# Nanobody designs against an Spx/MgsR family regulator

The target is an Spx/MgsR family RNA polymerase-binding regulatory protein from Alphaproteobacteria.

Target sequence: MLKMFGLKKCSTCQKAMGYLDEKRKAYHFSDVKEDELSKDQVAKWSKALGGWEKMINRAGYTWRGLPKAETENLTEAKAVTLALKNPSLIRRPLIEHKDGSVTVGFSEKVRGFIG

Starting nanobody, numbered sequentially rather than by an antibody scheme: QVQLQESGGGLVMTGGSLRLSCAVSGRNASSHDMAWFRQAPGKEREFVSGMLWVLGKTYSADSVKDRFTISRDKTKNTVYLQMNSLKPEDTAVYYCAASRNSLGIGIQDAKYLDYWGQGTQVTVSS

Structure prediction before any mutation:
Amino acid sequence: MLKMFGLKKCSTCQKAMGYLDEKRKAYHFSDVKEDELSKDQVAKWSKALGGWEKMINRAGYTWRGLPKAETENLTEAKAVTLALKNPSLIRRPLIEHKDGSVTVGFSEKVRGFIG
Amino acid sequence: QVQLQESGGGLVMTGGSLRLSCAVSGRNASSHDMAWFRQAPGKEREFVSGMLWVLGKTYSADSVKDRFTISRDKTKNTVYLQMNSLKPEDTAVYYCAASRNSLGIGIQDAKYLDYWGQGTQVTVSS
């Protein structure tokens, strides 16, 4: 079962759900603003991705609107805390694959990973 | 937390119709994938029909797909099951169910539904 995380209203997330539905693949999609994320879960995602920089979207208005004190000198622990406070920072859709690997986004490479 | 309350069950003759209602309340009540399941005496609970919130698609079991229609009134937070051309085999307790998650085709599997109503009895006589 693929587990996906993002926002129900996000177009890339909806595209991912539509793709999986067309392939008749079951999935669980959780909206990160409607469901509470745990610190352990977010920390595991960051580790599986190869660090917080791979998980957090720094190109959007949410990041740009944060105080400098919150975004400077990030460690893994600080970044996980920041993502818990601001779930929209997590790149979406975040996908936990059956083999335990994690991806973000819905590129051609991610689609190839799903099969 | 979401709460579900079914109504509209009862006794009906073969060939008749019933409309089941499921009142949905609680946080984010209008944004869940929703399904109807039924359980006849001595049988396992089975999927009847479901409605996906994000994709806007519906699914129905083959045995009911041309007789039963699931719909939603977003303004009343109510999900309906219109049941036409009823048969004795449709006799069961009907349950409304909802998921915290968007499930796609997985909506057909009861173990992924997080919230359940108490059920409403439908009895179809000969």

All structures and binding effects here are computed, not measured.

## Design 1: S31I, L103S, I105L

With S31I, L103S and I105L, the binder may well bind the target far less avidly than the template (the best design so far, here the starting nanobody). In the template, the backbone of CDR1 residue S31 hydrogen-bonds to target K8, while in CDR3, L103 rests against target H28 and I105 against target R24 and A26. The variant cannot be placed reliably, so no single swap can be blamed.

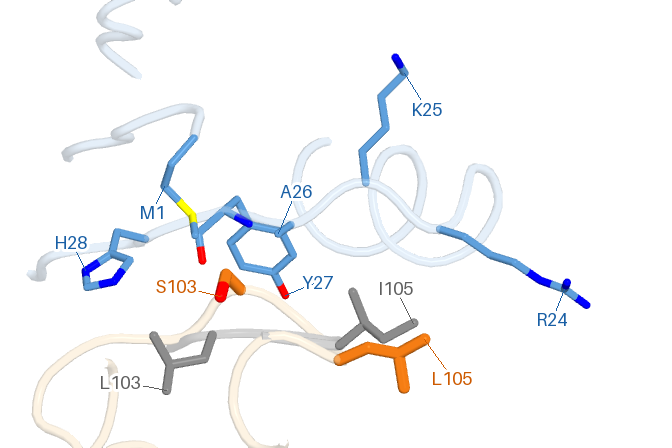
I105L and L103S, overlaid on the template's pose near target R24, A26 and H28, with old side chains gray, new ones orange and target residues blue. In every panel, a dashed line is a polar contact in that particular model; the text counts only contacts that most of the models share.

## Design 2: G104A, I105L

If G104A and I105L are engineered into the template, the target is predicted to find it a much looser partner. Binder G104 only grazes target D21 and Y27, and the variant has no dependable pose. Alanine may restrict the CDR3 backbone, or leucine may fit target R24 and A26 less well than isoleucine.

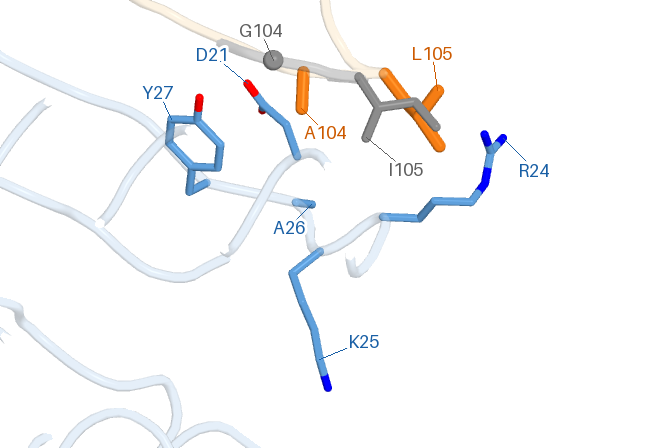
I105L and G104A near target D21, R24, A26 and Y27.

## Design 3: R100N, L103E, I105T

With R100N, L103E and I105T, predicted binding weakens sharply. Asparagine cannot keep the salt bridge from binder R100 to target D35, and the other swaps make two hydrophobic CDR3 contacts polar. Any of these could matter, but the model finds no trustworthy pose to inspect.

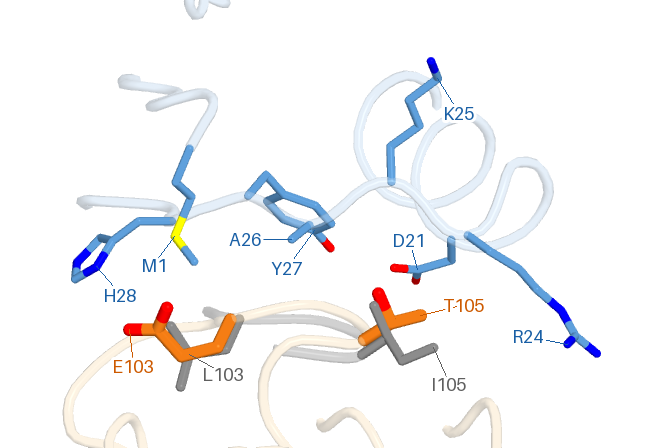
I105T and L103E near target R24, A26 and H28.

## Design 4: S31Y, S102G

The S31Y, S102G variant should, by prediction, bind more tightly than the template. Binder Y31 keeps the backbone hydrogen bond to target K8 and adds contact with K8 and K9, whose long side chains suit an aromatic ring. G102 gives up serine's packing against target F29 but retains the backbone-to-backbone hydrogen bond, which needs no side chain.

Elsewhere, binder N28 gains a hydrogen bond to target E34, and W53 gains contact with the target helix while L55 loses some. Either swap could drive the gain, and both enter the new template.

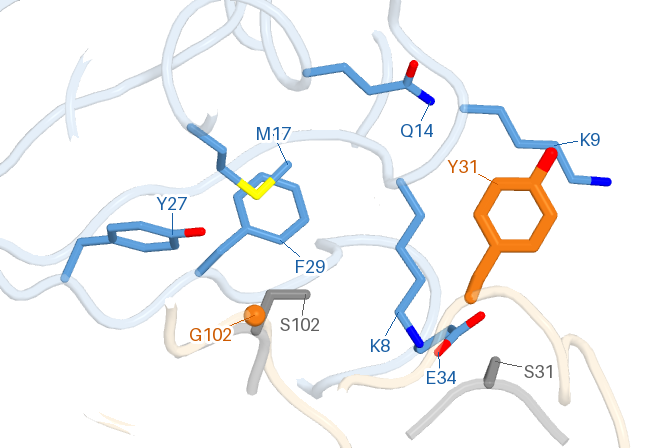
S102G and S31Y with target K8, K9, F29 and E34.

## Design 5: V54I, R100K, N101Y, Y112R

Consider V54I, R100K, N101Y and Y112R. Relative to the template, the predicted affinity is raised. In CDR2, the longer I54 keeps valine's contacts with target Q14 and M17 and also reaches K8 and F29. K100 preserves the salt bridge to target D35, though a backbone hydrogen bond to K8 goes.

Y101 trades asparagine's hydrogen bonds for packing along the target strand at H28, F29 and S30. R112 still lies against target M1 and adds a hydrogen bond to the Y27 backbone. Broader nonpolar contact plausibly outweighs the lost bonds, and all four swaps are carried forward together.

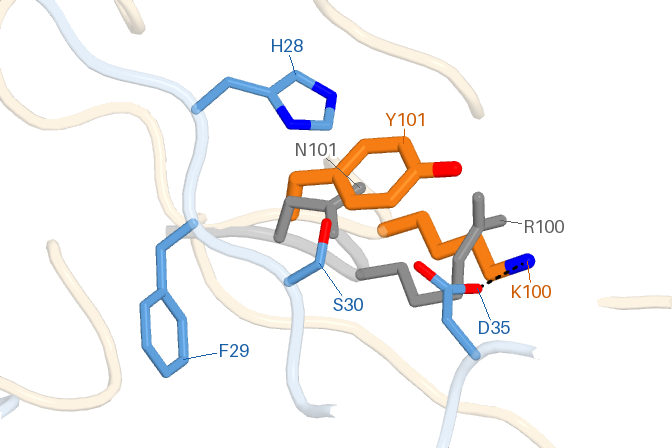
N101Y and R100K with target H28, F29, S30 and D35.

## Design 6: I54V, Y101K, I105L

With I54V, Y101K and I105L, the binder may well bind far less avidly. V54 retains only target M17, and L105 keeps R24 but loses A26. K101 gains a salt bridge to target D35 and a hydrogen bond to S30, yet leaves F29. The new polar contacts apparently do not repay the lost packing, and the template stands.

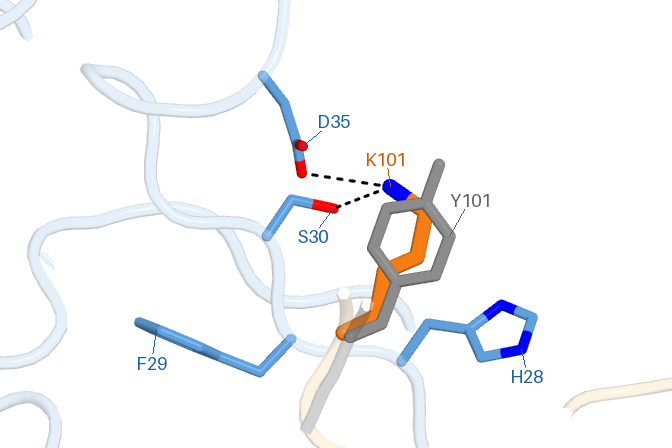
Y101K with target H28, F29, S30 and D35.

## Design 7: I54V, L55Y, G102K, G106A

If I54V, L55Y, G102K and G106A are introduced, the target is expected to find the binder a much looser partner. V54 falls short of target K8 and F29, and Y55 exchanges M17 for Q14. K102 keeps its backbone bond and presses against target M17 and F29, while A106 hardly reaches the target.

Binder K57 even gains a salt bridge to target E22. The shorter residue 54 or crowding at 102 may be responsible, but the contacts do not settle it.

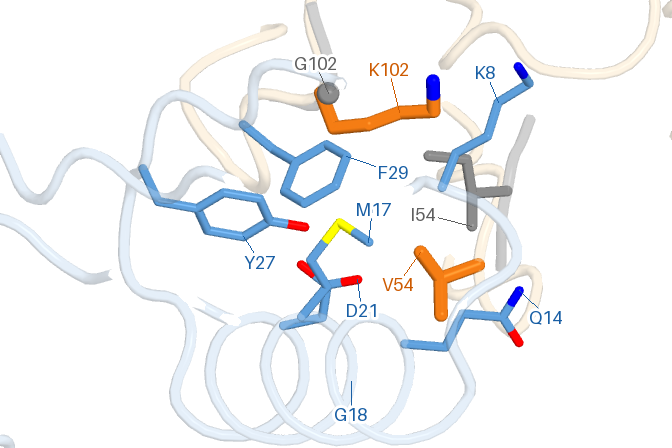
I54V and G102K with target K8, Q14, M17 and F29.

## Design 8: H32S, Y101L, G104R, I105Y

With H32S, Y101L, G104R and I105Y, modelled binding drops steeply. The pose shifts, and R104 forms a salt bridge with target D21 and hydrogen bonds with Y27. However, S32 loses histidine's contacts with target K8 and F29, L101 leaves H28 and S30, and Y105 leaves R24. Binder K100 and R112 also lose their partners, so the new bonds seem to come at the expense of the wider fit.

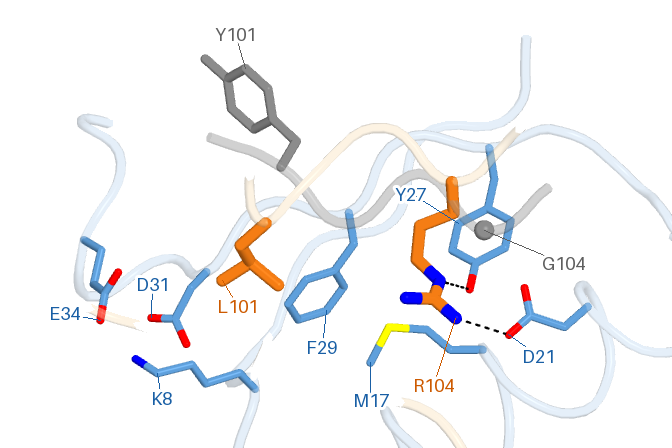
Y101L and G104R with target K8, D21, Y27 and F29.

## Design 9: Y101F, G104E, R112L

The Y101F, G104E, R112L variant is predicted to bind much less tightly than the template. No reliable pose emerges. Glutamate at 104 would put a negative charge near target D21, and leucine cannot make arginine's hydrogen bond to the target Y27 backbone. With those changes alongside, the result says little about the hydroxyl of binder Y101.

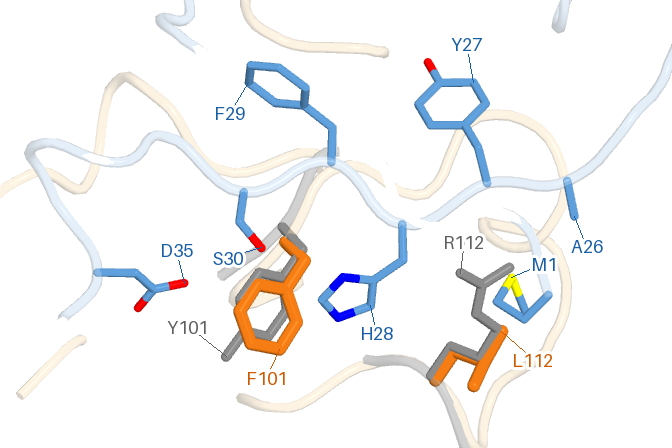
Y101F and R112L, overlaid on the template's pose near target M1, Y27, H28 and F29.

## Design 10: Y101G, D109E

Consider Y101G and D109E. The binder's computed affinity is lowered relative to the template. Position 109 makes no lasting target contact with either side chain, so the missing ring at 101 is the likelier cause. G101 merely brushes target F29, and the salt bridge from binder K100 to target D35 disappears. Binder Y31 picks up target D31 and E34, evidently without making up the difference.

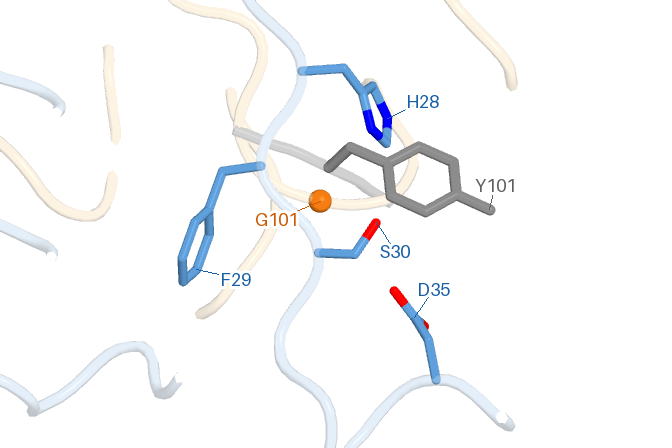
Y101G with target H28, F29, S30 and D35.

## Design 11: H32W, L55W, Y59K, Y101N

With H32W, L55W, Y59K and Y101N, the binder may well bind much less avidly. Despite their bulk, W32 loses target F29 and nearly leaves K8, and W55 exchanges M17 for Q14. In CDR2, K59 gives up tyrosine's hydrogen bond to target D21 and sits near R24, where like charges probably repel. N101 hydrogen-bonds to the target strand and D35 but covers less of the strand.

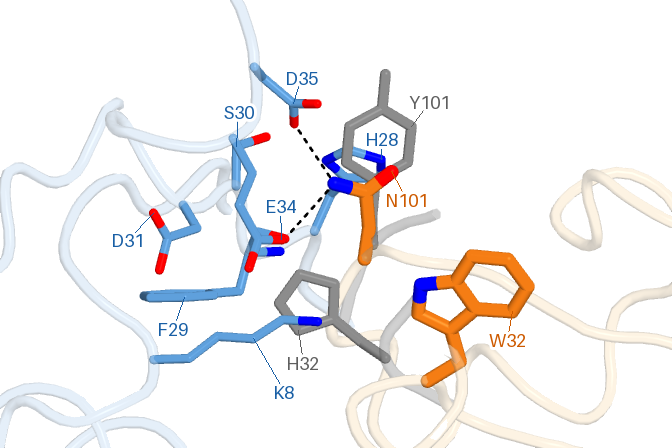
Y101N and H32W with target K8, H28, F29 and D35.

## Design 12: Y101N, G102S, R112N

If Y101N, G102S and R112N are built in, the target is predicted to find the binder a far looser partner. N101 regains hydrogen bonds to target H28, F29, S30 and D35, and S102 touches F29 again. N112, however, reaches neither target M1 nor Y27. As in design 6, added polar contacts at 101 accompany a loss, though the shorter residue 112 may contribute.

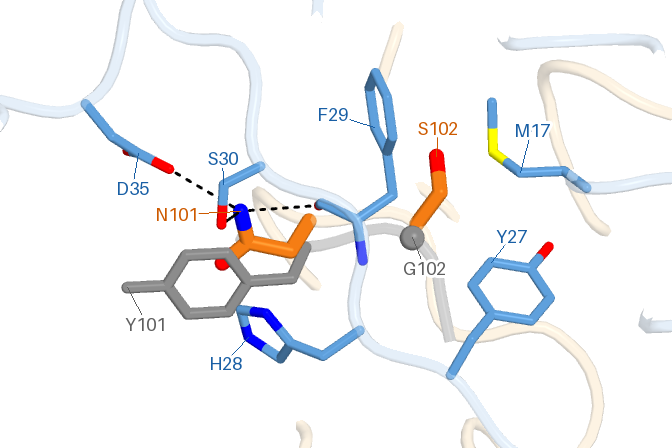
Y101N and G102S with target H28, F29, S30 and D35.

## Design 13: L52G, W53Y, I105W

With L52G, W53Y and I105W, predicted binding improves. Binder positions 52 and 53 have little target contact before or after. W105 gives up target A26 but lies against D21 and R24, hydrogen-bonds to the D21 backbone and pairs its own backbone with that of K25. Tryptophan suits such a spot, offering both a broad face and a hydrogen-bond donor.

Binder Y59 also settles against target D21, while R112 loses its bond to Y27. W105 is the likeliest source of the gain, although it is not tested alone. All three swaps join the template.

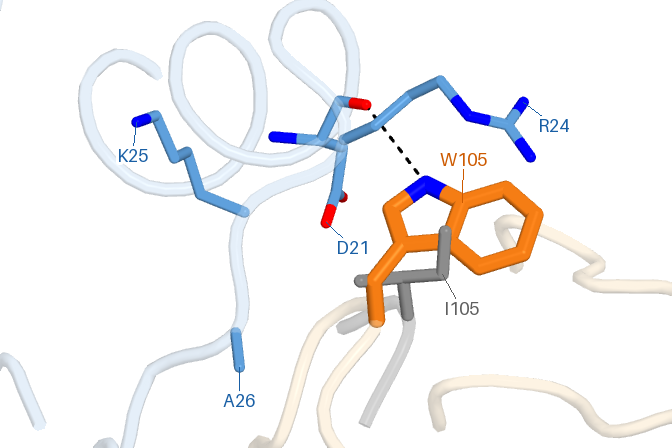
I105W with target D21, R24, K25 and A26.

## Design 14: Y53E, K57H, Y101S, G104I

The Y53E, K57H, Y101S, G104I variant is expected to bind far less tightly than the new template, and its pose is uncertain. In the template, binder Y53 skims target K8 and K57 leans on D21. Serine removes the ring that covers the target strand, and isoleucine puts a branched side chain where glycine sits beside target D21, K25 and Y27. These effects cannot be separated.

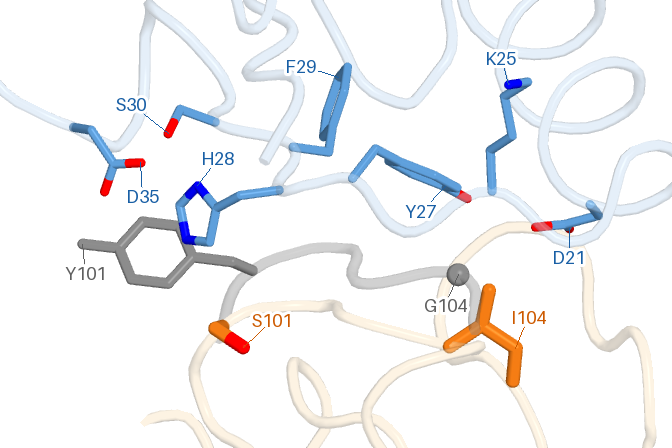
Y101S and G104I near target D21, Y27, H28 and F29.

## Design 15: I54L, Y101L, L103V

Consider I54L, Y101L and L103V. Relative to the template, the predicted affinity is greatly lowered. The variant has no credible pose, although all three positions remain hydrophobic. Shape may therefore matter, whether where binder I54 meets target K8, Q14, M17 and F29, where Y101 covers the strand, or where L103 pairs its backbone with target Y27.

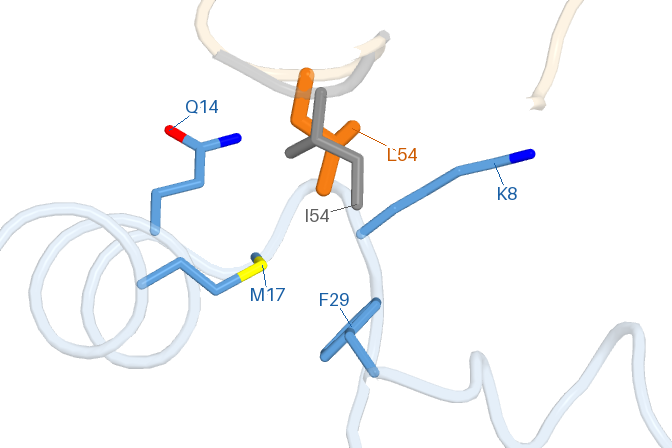
I54L near target K8, Q14, M17 and F29.

## Design 16: Y59K, W105Q

With Y59K and W105Q, the binder may well bind far less avidly. The model cannot dock it with confidence. Both swaps remove aromatic residues that touch and hydrogen-bond to target D21. Glutamine can donate a hydrogen bond but lacks tryptophan's broad surface, and lysine may again be too close to target R24.

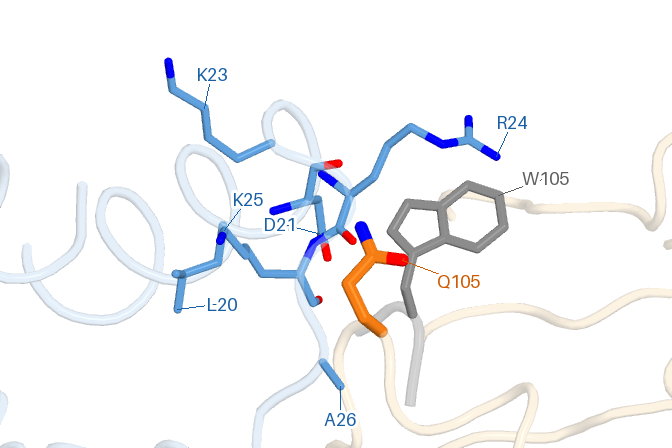
W105Q, overlaid on the template's pose near target D21, R24 and K25.

## Design 17: K57G, Y59N, R112E

If K57G, Y59N and R112E are engineered in, the target is expected to find the binder a looser partner. G57 and N59 both let go of target D21. E112 exchanges contact with target M1 for a hydrogen bond to H28, and binder K100 loses its salt bridge to D35. The new bond seems too little to offset those losses.

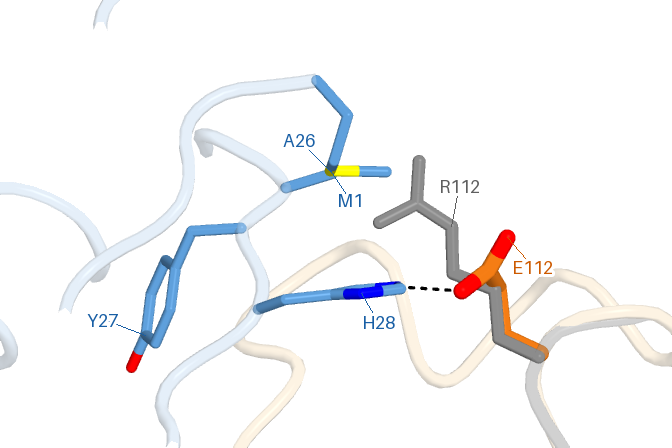
R112E with target M1, Y27 and H28.

## Design 18: I54P, G102L, G106N

With I54P, G102L and G106N, computed binding weakens greatly. P54 keeps target Q14 and M17 but loses K8 and F29. L102 now touches both of those and M17, while N106 only skirts the target. Binder L55 also loses target Q14 and M17. Leucine at 102 may intrude on the surface that CDR2 normally occupies, though proline could itself distort that loop.

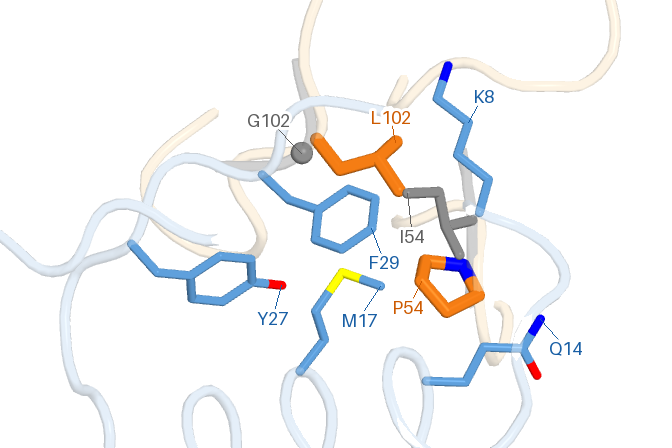
G102L and I54P with target K8, Q14, M17 and F29.

## Best design

Design 13 is the best overall, with a confidently modelled interface and predicted binding far stronger than the starting nanobody's. It carries S31Y, L52G, W53Y, V54I, R100K, N101Y, S102G, I105W and Y112R.

Final sequence: QVQLQESGGGLVMTGGSLRLSCAVSGRNASYHDMAWFRQAPGKEREFVSGMGYILGKTYSADSVKDRFTISRDKTKNTVYLQMNSLKPEDTAVYYCAASKYGLGWGIQDAKRLDYWGQGTQVTVSS

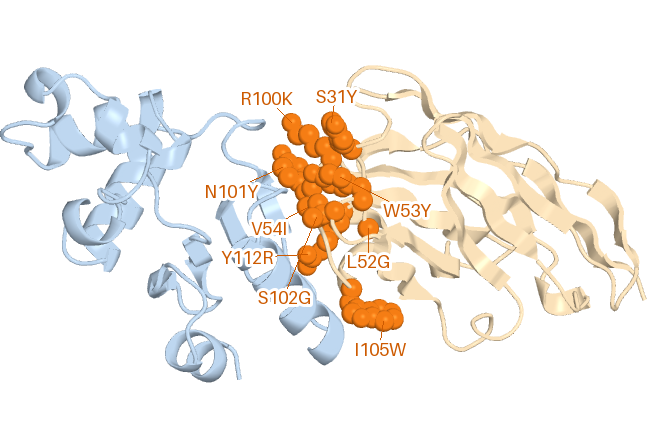
The final complex, with the target pale blue, the binder pale orange and side chains that differ from the start as orange spheres.

## What this target wants

Because every design combines swaps, these preferences are inferred. Along the target strand and neighboring loop, the predictions favor tyrosine at binder 101 covering H28, F29 and S30, with G102 and L103 pairing their backbones with target F29 and Y27. A positive side chain at 100 meets target D35, and a long one at 112 reaches M1.

On the target helix, they favor hydrophobic I54 and L55 against Q14 and M17, with I54 extending to K8 and F29. Target D21 is best served by binder K57, Y59 and W105, the tryptophan also covering R24.

The predictions argue against replacing Y101 or I54, enlarging G102 or G104, and putting lysine at 59 near target R24. Extra salt bridges and hydrogen bonds do not appear to compensate when the existing packing is lost.